# Residue changes in an antibody Fv against the N-terminal domain of ribose-phosphate pyrophosphokinase

## The target, the antibody and the site

The target is the N-terminal domain of a ribose-phosphate pyrophosphokinase from the FCB group of bacteria, an enzyme family that makes the activated ribose used in nucleotide synthesis. The binder is an antibody Fv, a paired VH and VL.

Target sequence: MPELKLFAGRSNPRLAERIAKLVGQRLGECQIRNFSDGEIWVKYAENIRGSDVFIIQSTNPPADNLMELLIMVDAARRASARRVTAVIP

Starting VH and VL sequences: VH: EVQLVESGGGLIQPGGSLRLSCAASGLDLDDAIISWVRQAPGKGLEWVSVLFFSFYPLYAGSVKGRFTISRDNSKNTLYLQMNSLRAEDTAVYYCARMTYSGAFDVWGQGTTVTVSS VL: DIQMTQSPSSLSASVGDRVTITCRASQSIESYLNWYQQKPGKAPKLLIYAATKLQSGVPSRFSGSGSGTDFTLTISSLQPEDFATYYCQQSYSLDGITFGPGTKVDIK

Predicted structure:
């Protein structure tokens, strides 16, 4: 079975930790930064190749919340995750 | 230099269908956020649809269920499939690149769609 | 949807004048507000993004201010090439992007 990896965006870190605890998983290491021009940069600090990746992110406005989720999904796909699932509370 | 070039506009009867194309150069559509924005004659700008990267579309309520945004990566081309066209869909249709701040910083020249009996 | 309004709908001004255009959102959009210039028969051109940031290649006589619900585009010294229609656009909600109705600036 592929390894399950759980990550969170920055929109609601407390809720993300609570979800991780309930499912018995730790949140994986992921670097998320904003550049001065508003670009969002994401790097997975763990090997997610072939993994089932879950990303916890609330997507209510402002636009950055949805944008961040989509960039995290795109980055996981480019890092060859087997499957990427958004968990939108 | 980034360029977006629209094509596929024309005259169509109500209820008909058209597919618009947006050919991109100087950027890879897999890395981009591209939107369709339209402008009815003598009117303001109206957002129609956006495709985030290669996988996530959003639609304005006025076109949801009738229009489909898609792309063909081998041609670096974005499409807008417009079905069940109505007179109020008459407009110049632009494709435009969206920045991460949600602004449209690169625009095509537009293609004209006229829906008339 | 977040409704955007602009004032005035049109104005006439002389070369060298300071021109101010306002945009109002129906709810707070923080600083997620962009400004565009459009000349007849042409595509819009981005002027200001994030309420106050000048787009590359845009003359410094253009500036933006405001946050929340009230925003202003200022042209500090109007030039002949500045007659156009100006639109504001909110990007606070990416699934419901909306533009203002436009402000037409005519040169006397």
């Amino acid at each position: 079975m592929p390894e399950l990896k759980l990550f969170a965006g920055r929109s609601n870190p407390r809720l993300a930790e609570r979800i991780a605890k309930l499912v018995g998983q730790r949140l994986g290491e992921c670097q998320i930064r904003n550049f001065s021009d508003g670009e969002i940069w994401v790097k997975y600090a763990e090997n997610i190749r072939g993994s089932d990746v879950f990303i916890i992110q609330s997507t209510n406005p402002p636009a950055d919340n949805l944008m961040e989720l989509l960039i995290m999904v795109d980055a996981a796909r480019r890092a060859s995750a087997r499957r990427v699932t958004a968990v939108i509370p | 230099e980034v360029q977006l070039v629209e094509s596929g506009g024309g005259l169509i009867q109500p209820g008909g269908s058209l597919r618009l194309s947006c050919a991109a150069s100087g950027l890879d559509l897999d890395d981009a956020i591209i939107s369709w924005v339209r402008q009815a004659p003598g009117k303001g700008l109206e957002w129609v649809s956006v495709l985030f990267f290669s996988f996530y579309p959003l639609y304005a309520g006025s076109v949801k269920g009738r229009f489909t945004i898609s792309r063909d990566n081998s041609k670096n081309t974005l499409y807008l499939q417009m079905n069940s066209l109505r007179a109020e869909d008459t407009a110049v249709y632009y494709c435009a690149r969206m920045t991460y701040s949600g602004a449209f910083d690169v625009w095509g020249q537009g293609t004209t769609v006229t829906v008339s009996s | 949807d977040i409704q955007m309004t602009q004032s005035p709908s049109s104005l006439s001004a002389s070369v060298g004048d300071r021109v101010t255009i306002t945009c109002r959102a129906s709810q707070s959009i923080e600083s997620y507000l962009n400004w565009y210039q459009q000349k007849p028969g042409k595509a819009p051109k981005l002027l200001i993004y994030a309420a106050t940031k000048l787009q590359s290649g845009v003359p410094s006589r253009f500036s933006g201010s405001g946050s929340g619900t009230d925003f202003t585009l200022t042209i500090s010294s109007l030039q002949p090439e500045d007659f156009a229609t100006y639109y504001c656009q909110q990007s606070y909600s990416l699934d419901g992007i909306t533009f203002g109705p436009g402000t037409k600036v005519d040169i006397k």

Residues are numbered sequentially along each chain, not by an antibody scheme. All structures and effects described here are computed from models of the interface; none is measured by experiment.

The modelled site is mostly helical. Met67, Leu70, Ile71 and Val73 of the target give it a greasy surface, bordered by the charged residues Asp64, Asp74, Arg77 and Arg78. A strand (Gly38, Glu39, Ile40) lies on one side, and a loop with Pro61 and Pro62 leads into the helix at Ala63.

In the starting model, VH covers the helices. Phe52, Phe53, Phe55 and Tyr56 of CDR-H2 pack there, Asp30 and Asp31 of CDR-H1 hold target Arg78, and Tyr100 of CDR-H3 reaches the strand. VL sits over the proline loop through Tyr32, Tyr92 and Leu94. Each variant below is compared with the reference, the best design so far.

## VH tyrosine 56 to phenylalanine and tyrosine 100 to glutamine

The variant with VH tyrosine 56 to phenylalanine and tyrosine 100 to glutamine is predicted to bind more strongly, and it becomes the reference. In CDR-H2, Tyr56 packs on target Leu66 and Leu70, while Phe56 keeps only Leu70. In CDR-H3, Tyr100 lies on Glu39, Ile40 and Ile71; Gln100 touches Glu39, Ile40 and Met67, and its side chain hydrogen-bonds to the backbone of Ile40. That new polar contact may help, but the two changes are not separated.

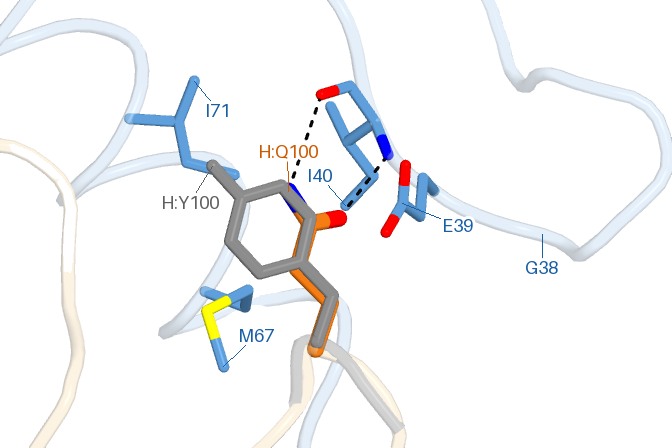
VH tyrosine 100 to glutamine near target Glu39, Ile40, Met67 and Ile71, with the old side chain gray, the new one orange and the target blue. Only one of the repeated predictions is pictured each time, with dashes for its possible hydrogen bonds; the text follows the consensus of the predictions, so the two can differ.

## VH serine 101 to lysine

The predicted outcome of VH serine 101 to lysine is a gain in binding to the target, and the change is carried forward. Ser101, in CDR-H3, has no steady contact with the target. Lys101 packs on Gly38 and forms a salt bridge with target Asp64. The likely reason is charge: a basic side chain now meets an acidic residue that the serine leaves unpaired.

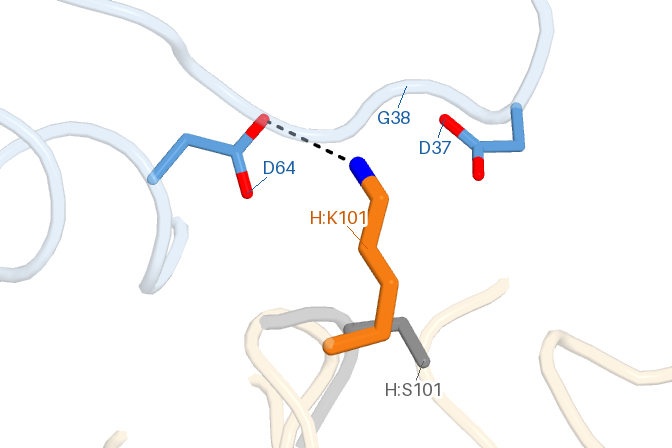
VH serine 101 to lysine near target Asp37, Gly38 and Asp64.

## VH aspartate 30 to serine, VH lysine 101 to isoleucine and VL tyrosine 92 to lysine

What happens to predicted binding with VH aspartate 30 to serine, VH lysine 101 to isoleucine and VL tyrosine 92 to lysine is that it goes down, and by a large margin. The reference stands. There, the Asp30 backbone hydrogen-bonds to target Arg78, Lys101 pairs with Asp64, and Tyr92 of CDR-L3 packs on Pro61 and Pro62 while sharing a backbone hydrogen bond with Ala63. The model cannot place the new residues reliably, so their contacts are unknown. Losing the charge pair at Asp64 may contribute, but the share of each change is open.

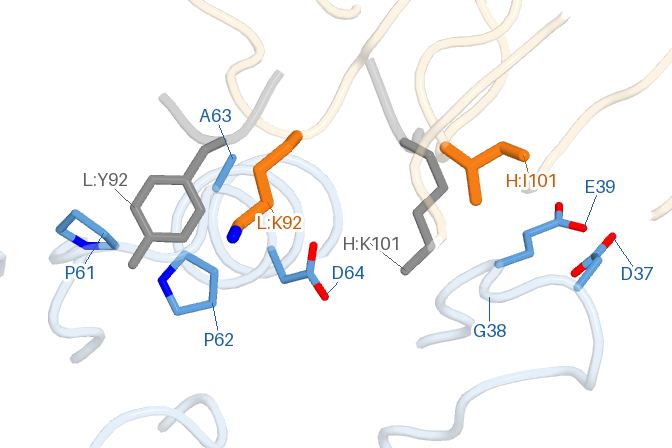
VL tyrosine 92 to lysine and VH lysine 101 to isoleucine near target Gly38, Pro61, Pro62, Ala63 and Asp64.

## VH aspartate 28 to threonine, VH aspartate 105 to serine and VL serine 93 to aspartate

Predicted affinity class for VH aspartate 28 to threonine, VH aspartate 105 to serine and VL serine 93 to aspartate: improved. All three enter the reference. Neither VH position has a steady target contact before or after its change. In CDR-L3, Ser93 only grazes target Pro61, whereas Asp93 packs on it. This is the one visible difference at the changed positions, and it does not show which change brings the gain.

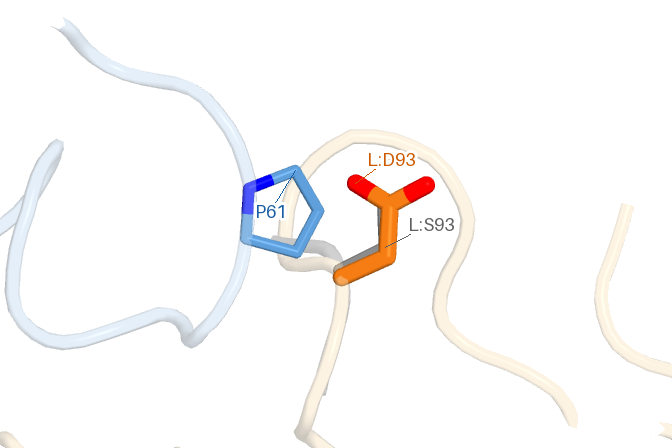
VL serine 93 to aspartate near target Pro61.

## VL tyrosine 92 to glutamate

VL tyrosine 92 to glutamate is predicted to be strongly unfavorable for binding, and it is not kept. Tyr92 packs on target Pro61 and Pro62 and shares a backbone hydrogen bond with Ala63. Glu92 keeps only Pro61. The neighbouring Asp93 also loses its packing on Pro61, while VH Gln100 gains contact with Ile40, which does not make up the difference. A charged side chain probably suits this proline surface less well than an aromatic ring.

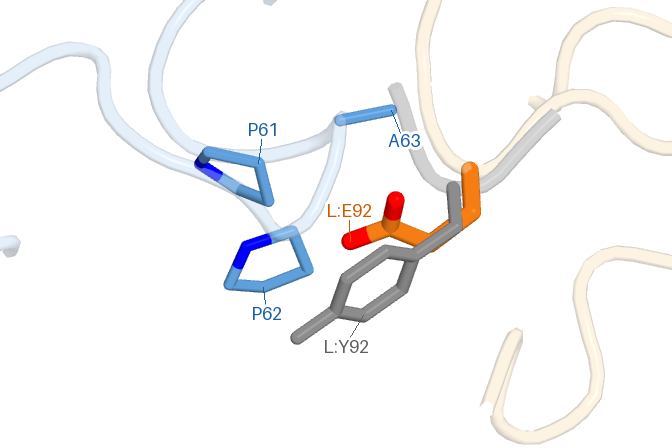
VL tyrosine 92 to glutamate near target Pro61, Pro62 and Ala63.

## VH phenylalanine 56 to proline, VL tyrosine 32 to phenylalanine and VL leucine 94 to glycine

The variant with VH phenylalanine 56 to proline, VL tyrosine 32 to phenylalanine and VL leucine 94 to glycine is predicted to bind far less strongly, so the reference is unchanged. In the reference, Phe56 packs on target Leu70, and Leu94 of CDR-L3 on Ala63. Tyr32 of CDR-L1 packs on Pro62, Ala63 and Asp64 and hydrogen-bonds to Asp64. None of the replacements has a dependable modelled position. Glycine has no side chain with which to replace leucine's packing, which may matter, but the loss cannot be divided among the three.

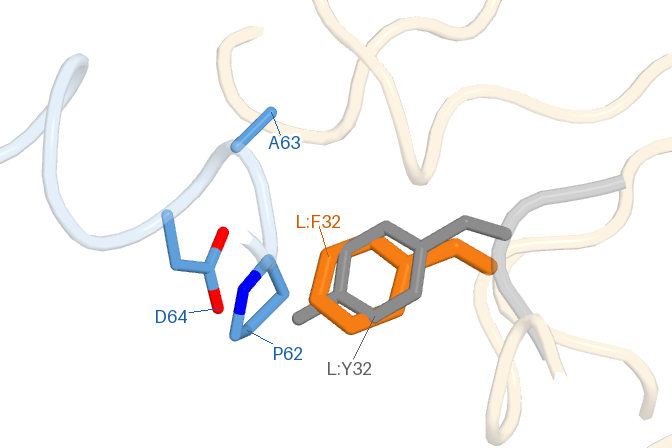
VL tyrosine 32 to phenylalanine near target Pro62, Ala63 and Asp64.

## VH phenylalanine 56 to leucine and VH glutamine 100 to isoleucine

The predicted outcome of VH phenylalanine 56 to leucine and VH glutamine 100 to isoleucine is a large loss of binding to the target. Neither change is kept. Leu56 still packs on target Leu70, as Phe56 does. Ile100 touches Glu39, Ile40, Met67 and Ile71, but its side chain cannot form the hydrogen bond that Gln100 makes to the Ile40 backbone. That missing bond is a plausible cause, though the leucine may share in the loss. A new hydrogen bond from VH Ser54 to Arg77 does not rescue the variant.

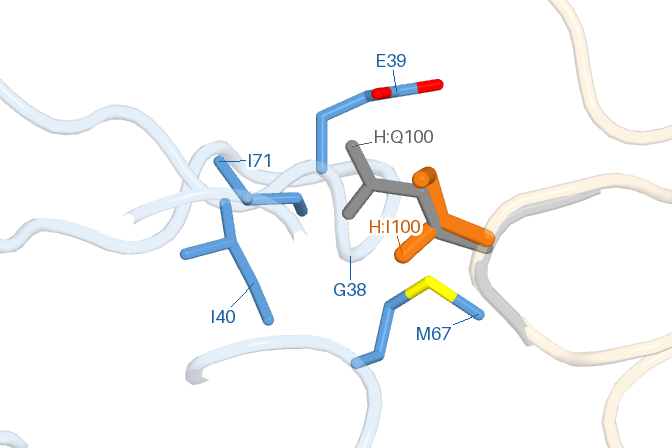
VH glutamine 100 to isoleucine near target Glu39, Ile40, Met67 and Ile71.

## VH serine 54 to glycine, VH glutamine 100 to serine and VL glycine 96 to alanine

What happens to predicted binding with VH serine 54 to glycine, VH glutamine 100 to serine and VL glycine 96 to alanine is that it goes down. The reference stays in place. Ser54 of CDR-H2 makes only slight contact with target Arg77, and Gly54 makes none that lasts. Position 96 of VL has no steady contact either way. The larger difference is at position 100, where Ser100 keeps Met67 but loses Glu39, Ile71 and the hydrogen bond to the Ile40 backbone. Serine may simply be too short, although the combination leaves this unproven.

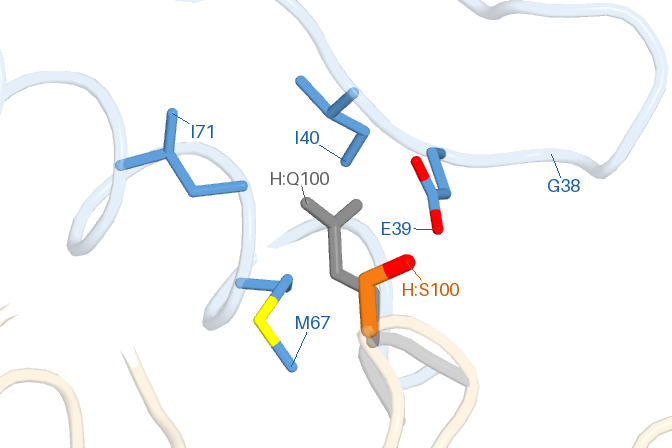
VH glutamine 100 to serine near target Glu39, Ile40, Met67 and Ile71.

## VH serine 54 to alanine, VH phenylalanine 55 to asparagine and VL tyrosine 92 to valine

Predicted affinity class for VH serine 54 to alanine, VH phenylalanine 55 to asparagine and VL tyrosine 92 to valine: compromised. The reference is retained. Phe55 packs on target Leu70, Val73, Asp74 and Arg77, while Asn55 has no steady contact. Val92 keeps Pro62 and the backbone bond with Ala63 but gives up Pro61. Ala54 stays at the margin, and VH Asp30 gains a salt bridge with Arg78. Loss of aromatic packing is the likely theme, with no single change isolated.

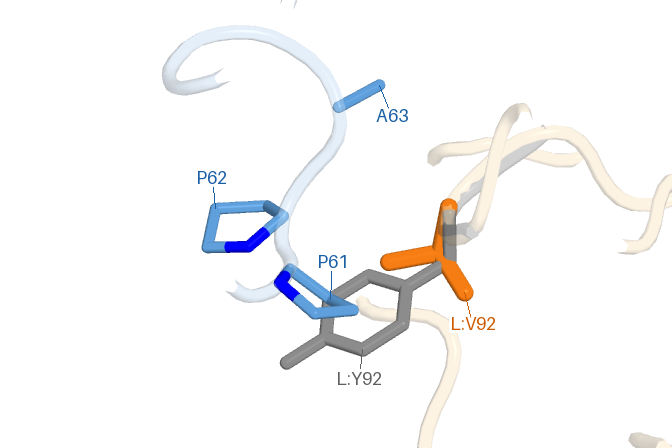
VL tyrosine 92 to valine near target Pro61, Pro62 and Ala63.

## VH serine 54 to glycine

VH serine 54 to glycine is predicted to be favorable for binding, and it joins the reference. Ser54 has only a slight contact with target Arg77, and Gly54 has no steady one, so the contacts do not explain the gain. The result does bear on the earlier combination containing this same change: its loss more likely comes from VH Ser100, VL Ala96 or both.

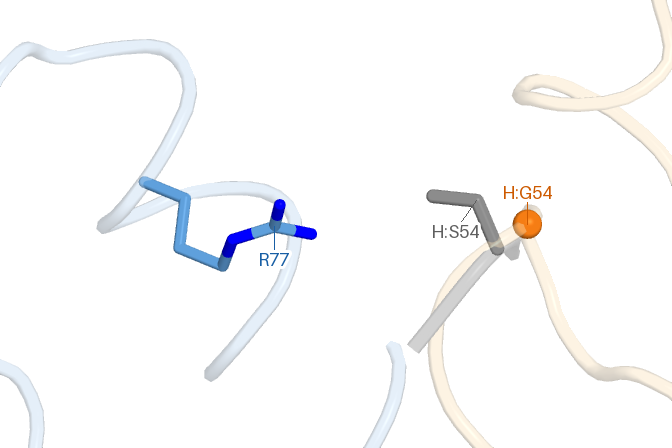
VH serine 54 to glycine near target Arg77.

## VH aspartate 30 to serine and VH phenylalanine 52 to tryptophan

The variant with VH aspartate 30 to serine and VH phenylalanine 52 to tryptophan is predicted to bind far less strongly, and the reference is kept. At the changed positions little seems to move: Ser30 retains the backbone hydrogen bond to target Arg78, and Trp52 still packs on Met67 and Leu70. The damage appears nearby. Phe53 loses Met67, Phe55 loses Leu70, Lys101 loses its salt bridge with Asp64, and VH Arg71 comes close to the like-charged Arg77. The bulkier tryptophan may disturb its neighbours, but neither change is tested alone.

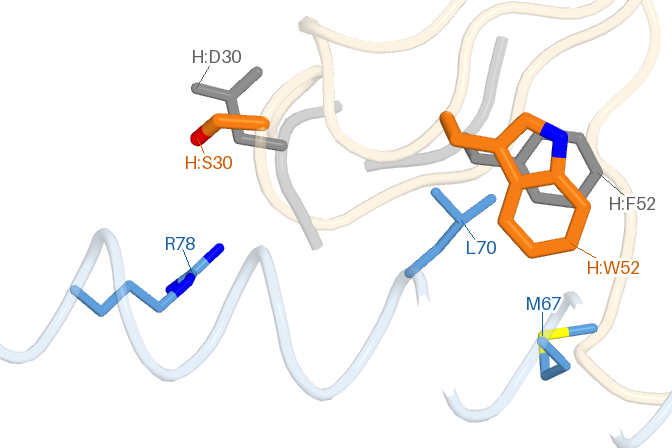
VH phenylalanine 52 to tryptophan and aspartate 30 to serine near target Met67, Leu70 and Arg78.

## VL serine 91 to glycine and VL tyrosine 92 to methionine

The predicted outcome of VL serine 91 to glycine and VL tyrosine 92 to methionine is a loss of binding to the target. The reference remains. Met92 keeps every modelled contact of Tyr92: Pro61, Pro62 and the backbone bond with Ala63. Gly91, like Ser91, only brushes Ala63. VL Tyr32 does lose its packing on Ala63. Methionine lacks an aromatic ring, which may weaken the fit to the prolines, but the contacts alone do not settle the matter.

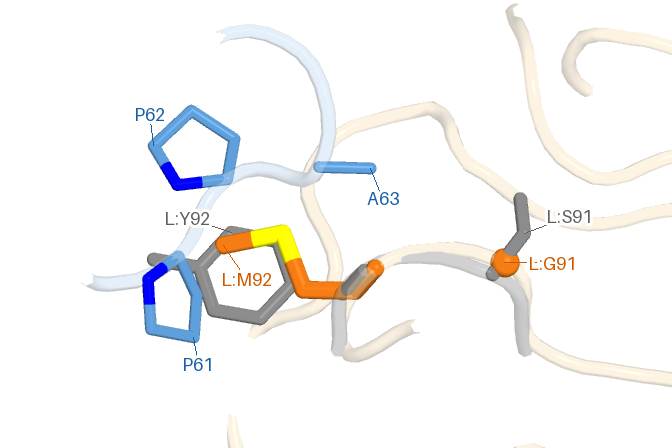
VL tyrosine 92 to methionine and serine 91 to glycine near target Pro61, Pro62 and Ala63.

## VH phenylalanine 52 to leucine, VH phenylalanine 53 to histidine and VH phenylalanine 55 to tryptophan

What happens to predicted binding with VH phenylalanine 52 to leucine, phenylalanine 53 to histidine and phenylalanine 55 to tryptophan is that it goes down sharply. The reference holds. Leu52 exchanges target Met67 for Leu66, His53 loses Asp74, and Trp55 loses Arg77. Phe56 gains Leu66, but the Asp30 backbone bond to Arg78 disappears, as does VL Tyr32 packing on Ala63. Changing three nearby side chains in size or polarity probably upsets a shared packing surface; the contribution of each is unknown.

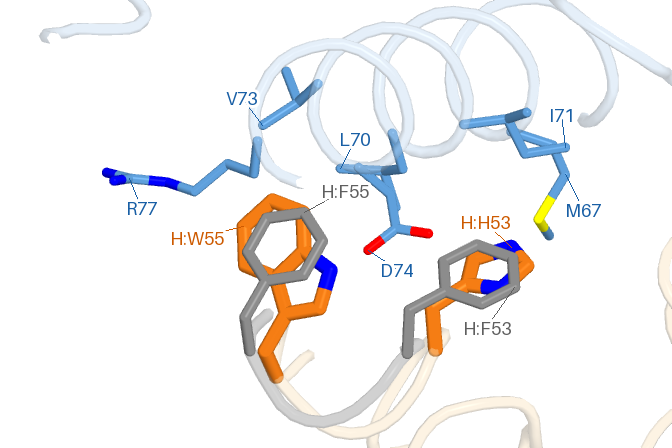
VH phenylalanine 53 to histidine and phenylalanine 55 to tryptophan near target Met67, Leu70, Ile71, Val73, Asp74 and Arg77.

## VH glutamine 100 to tyrosine, VH lysine 101 to serine and VL aspartate 93 to serine

Predicted affinity class for VH glutamine 100 to tyrosine, VH lysine 101 to serine and VL aspartate 93 to serine: severely compromised. The variant is set aside. It restores the starting residue at all three positions. Tyr100 packs on target Glu39, Ile40 and Ile71 but loses Met67 and the hydrogen bond to the Ile40 backbone. Ser101 loses Gly38 and the salt bridge with Asp64, and Ser93 loses Pro61. Removing the lysine's charge is a likely part of the cause, since adding it alone gives a predicted gain.

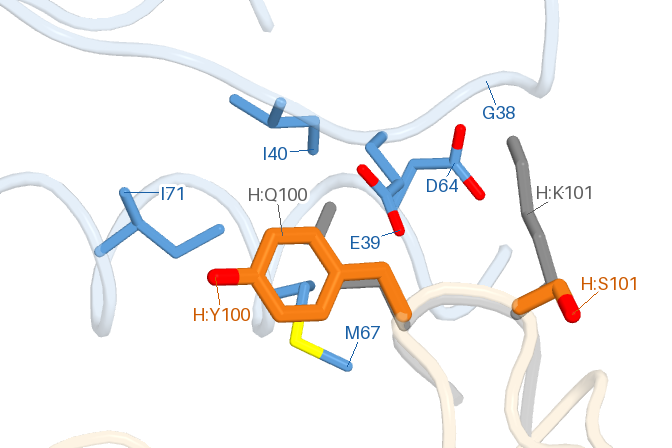
VH glutamine 100 to tyrosine and lysine 101 to serine near target Gly38, Glu39, Ile40, Asp64, Met67 and Ile71.

## VL tyrosine 32 to serine

VL tyrosine 32 to serine is predicted to be neutral for binding, and the reference keeps its tyrosine. Tyr32 packs on target Pro62, Ala63 and Asp64 and hydrogen-bonds to Asp64, yet Ser32 has no steady contact at all. The contacts would suggest a loss, and they do not explain why none is predicted. A position rich in modelled contacts is not always a decisive one.

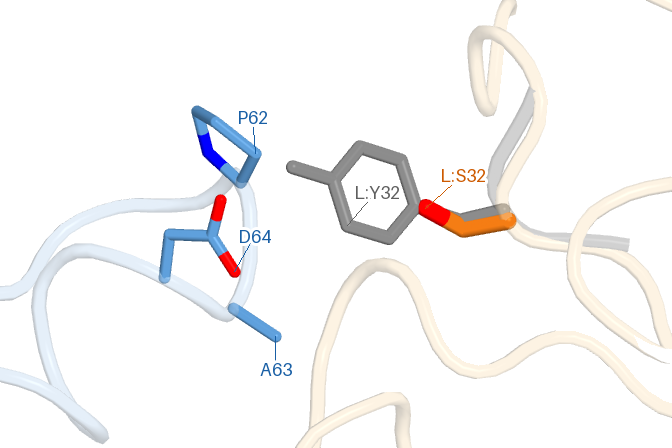
VL tyrosine 32 to serine near target Pro62, Ala63 and Asp64.

## VH phenylalanine 53 to asparagine

The variant with VH phenylalanine 53 to asparagine is predicted to bind less strongly, and it is not adopted. Phe53 packs on target Met67, Leu70, Ile71 and Asp74. Asn53 hydrogen-bonds to Asp74 but gives up the packing. A small polar side chain probably cannot replace a large aromatic one over these greasy residues.

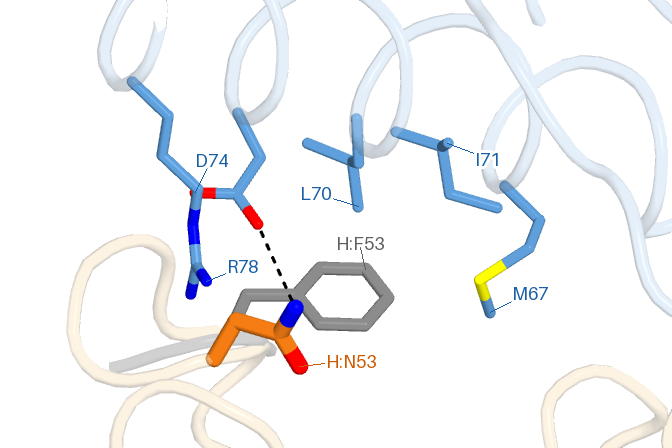
VH phenylalanine 53 to asparagine near target Met67, Leu70, Ile71, Asp74 and Arg78.

## VH aspartate 31 to glutamate

The predicted outcome of VH aspartate 31 to glutamate is no real change in binding to the target, and the reference keeps aspartate. Asp31 forms a salt bridge with target Arg78, while Glu31 makes only slight contact with it. Both side chains carry the same negative charge, which may be why the exchange is tolerated.

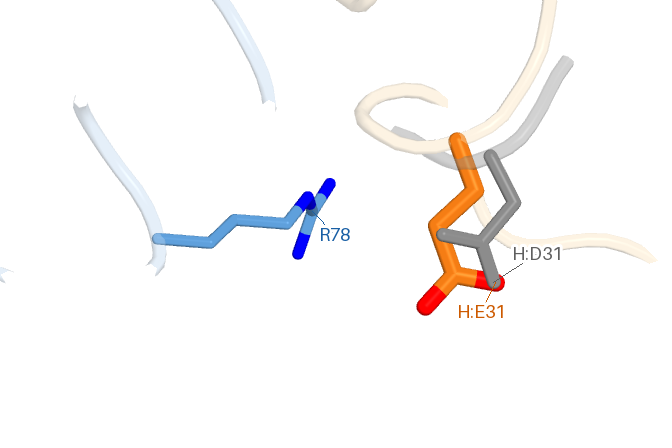
VH aspartate 31 to glutamate near target Arg78.

## The best design

The best design is the reference set by VH serine 54 to glycine. It is predicted to bind far better than the start, and it carries seven changes in all: Thr28, Gly54, Phe56, Gln100, Lys101 and Ser105 in VH, and Asp93 in VL.

Best VH and VL sequences: VH: EVQLVESGGGLIQPGGSLRLSCAASGLTLDDAIISWVRQAPGKGLEWVSVLFFGFFPLYAGSVKGRFTISRDNSKNTLYLQMNSLRAEDTAVYYCARMTQKGAFSVWGQGTTVTVSS VL: DIQMTQSPSSLSASVGDRVTITCRASQSIESYLNWYQQKPGKAPKLLIYAATKLQSGVPSRFSGSGSGTDFTLTISSLQPEDFATYYCQQSYDLDGITFGPGTKVDIK

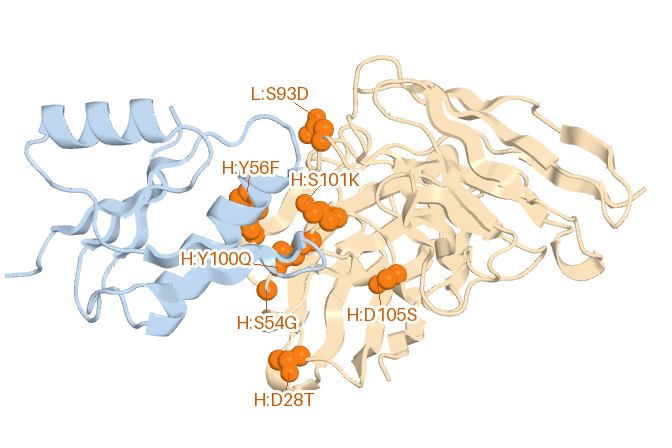
The whole final complex, with the target pale blue, the binder pale orange and the side chains that differ from the start shown as orange spheres.

## What this target wants from a binder

The predictions favor a phenylalanine-rich CDR-H2 over the target's helices. Phe53 has the clearest support, because asparagine alone weakens predicted binding there. Phe52, Phe55 and Phe56 also appear worth keeping, but their replacements are tested only in combination.

In CDR-H3, the predictions favor a basic residue at VH 101, where lysine alone brings a gain and can pair with target Asp64. At VH 100 they lean towards glutamine, which reaches the Ile40 backbone; tyrosine, isoleucine and serine all appear in weaker variants, though never alone.

Over the proline loop, tyrosine at VL 92 is the safest choice. Glutamate alone is predicted to be strongly unfavorable there, and lysine, valine and methionine occur only in weaker combinations. Asp93 belongs to one improved combination, so its own value is uncertain.

Some positions are more forgiving. VH 31 accepts either acid opposite Arg78, and VL 32 tolerates serine despite the contacts lost. Glycine at VH 54 is favored for reasons the contacts do not show. The main things to avoid, on these predictions, are a small polar residue at VH 53 on the greasy helical surface, an acid in place of Tyr92, and the loss of the positive charge facing Asp64.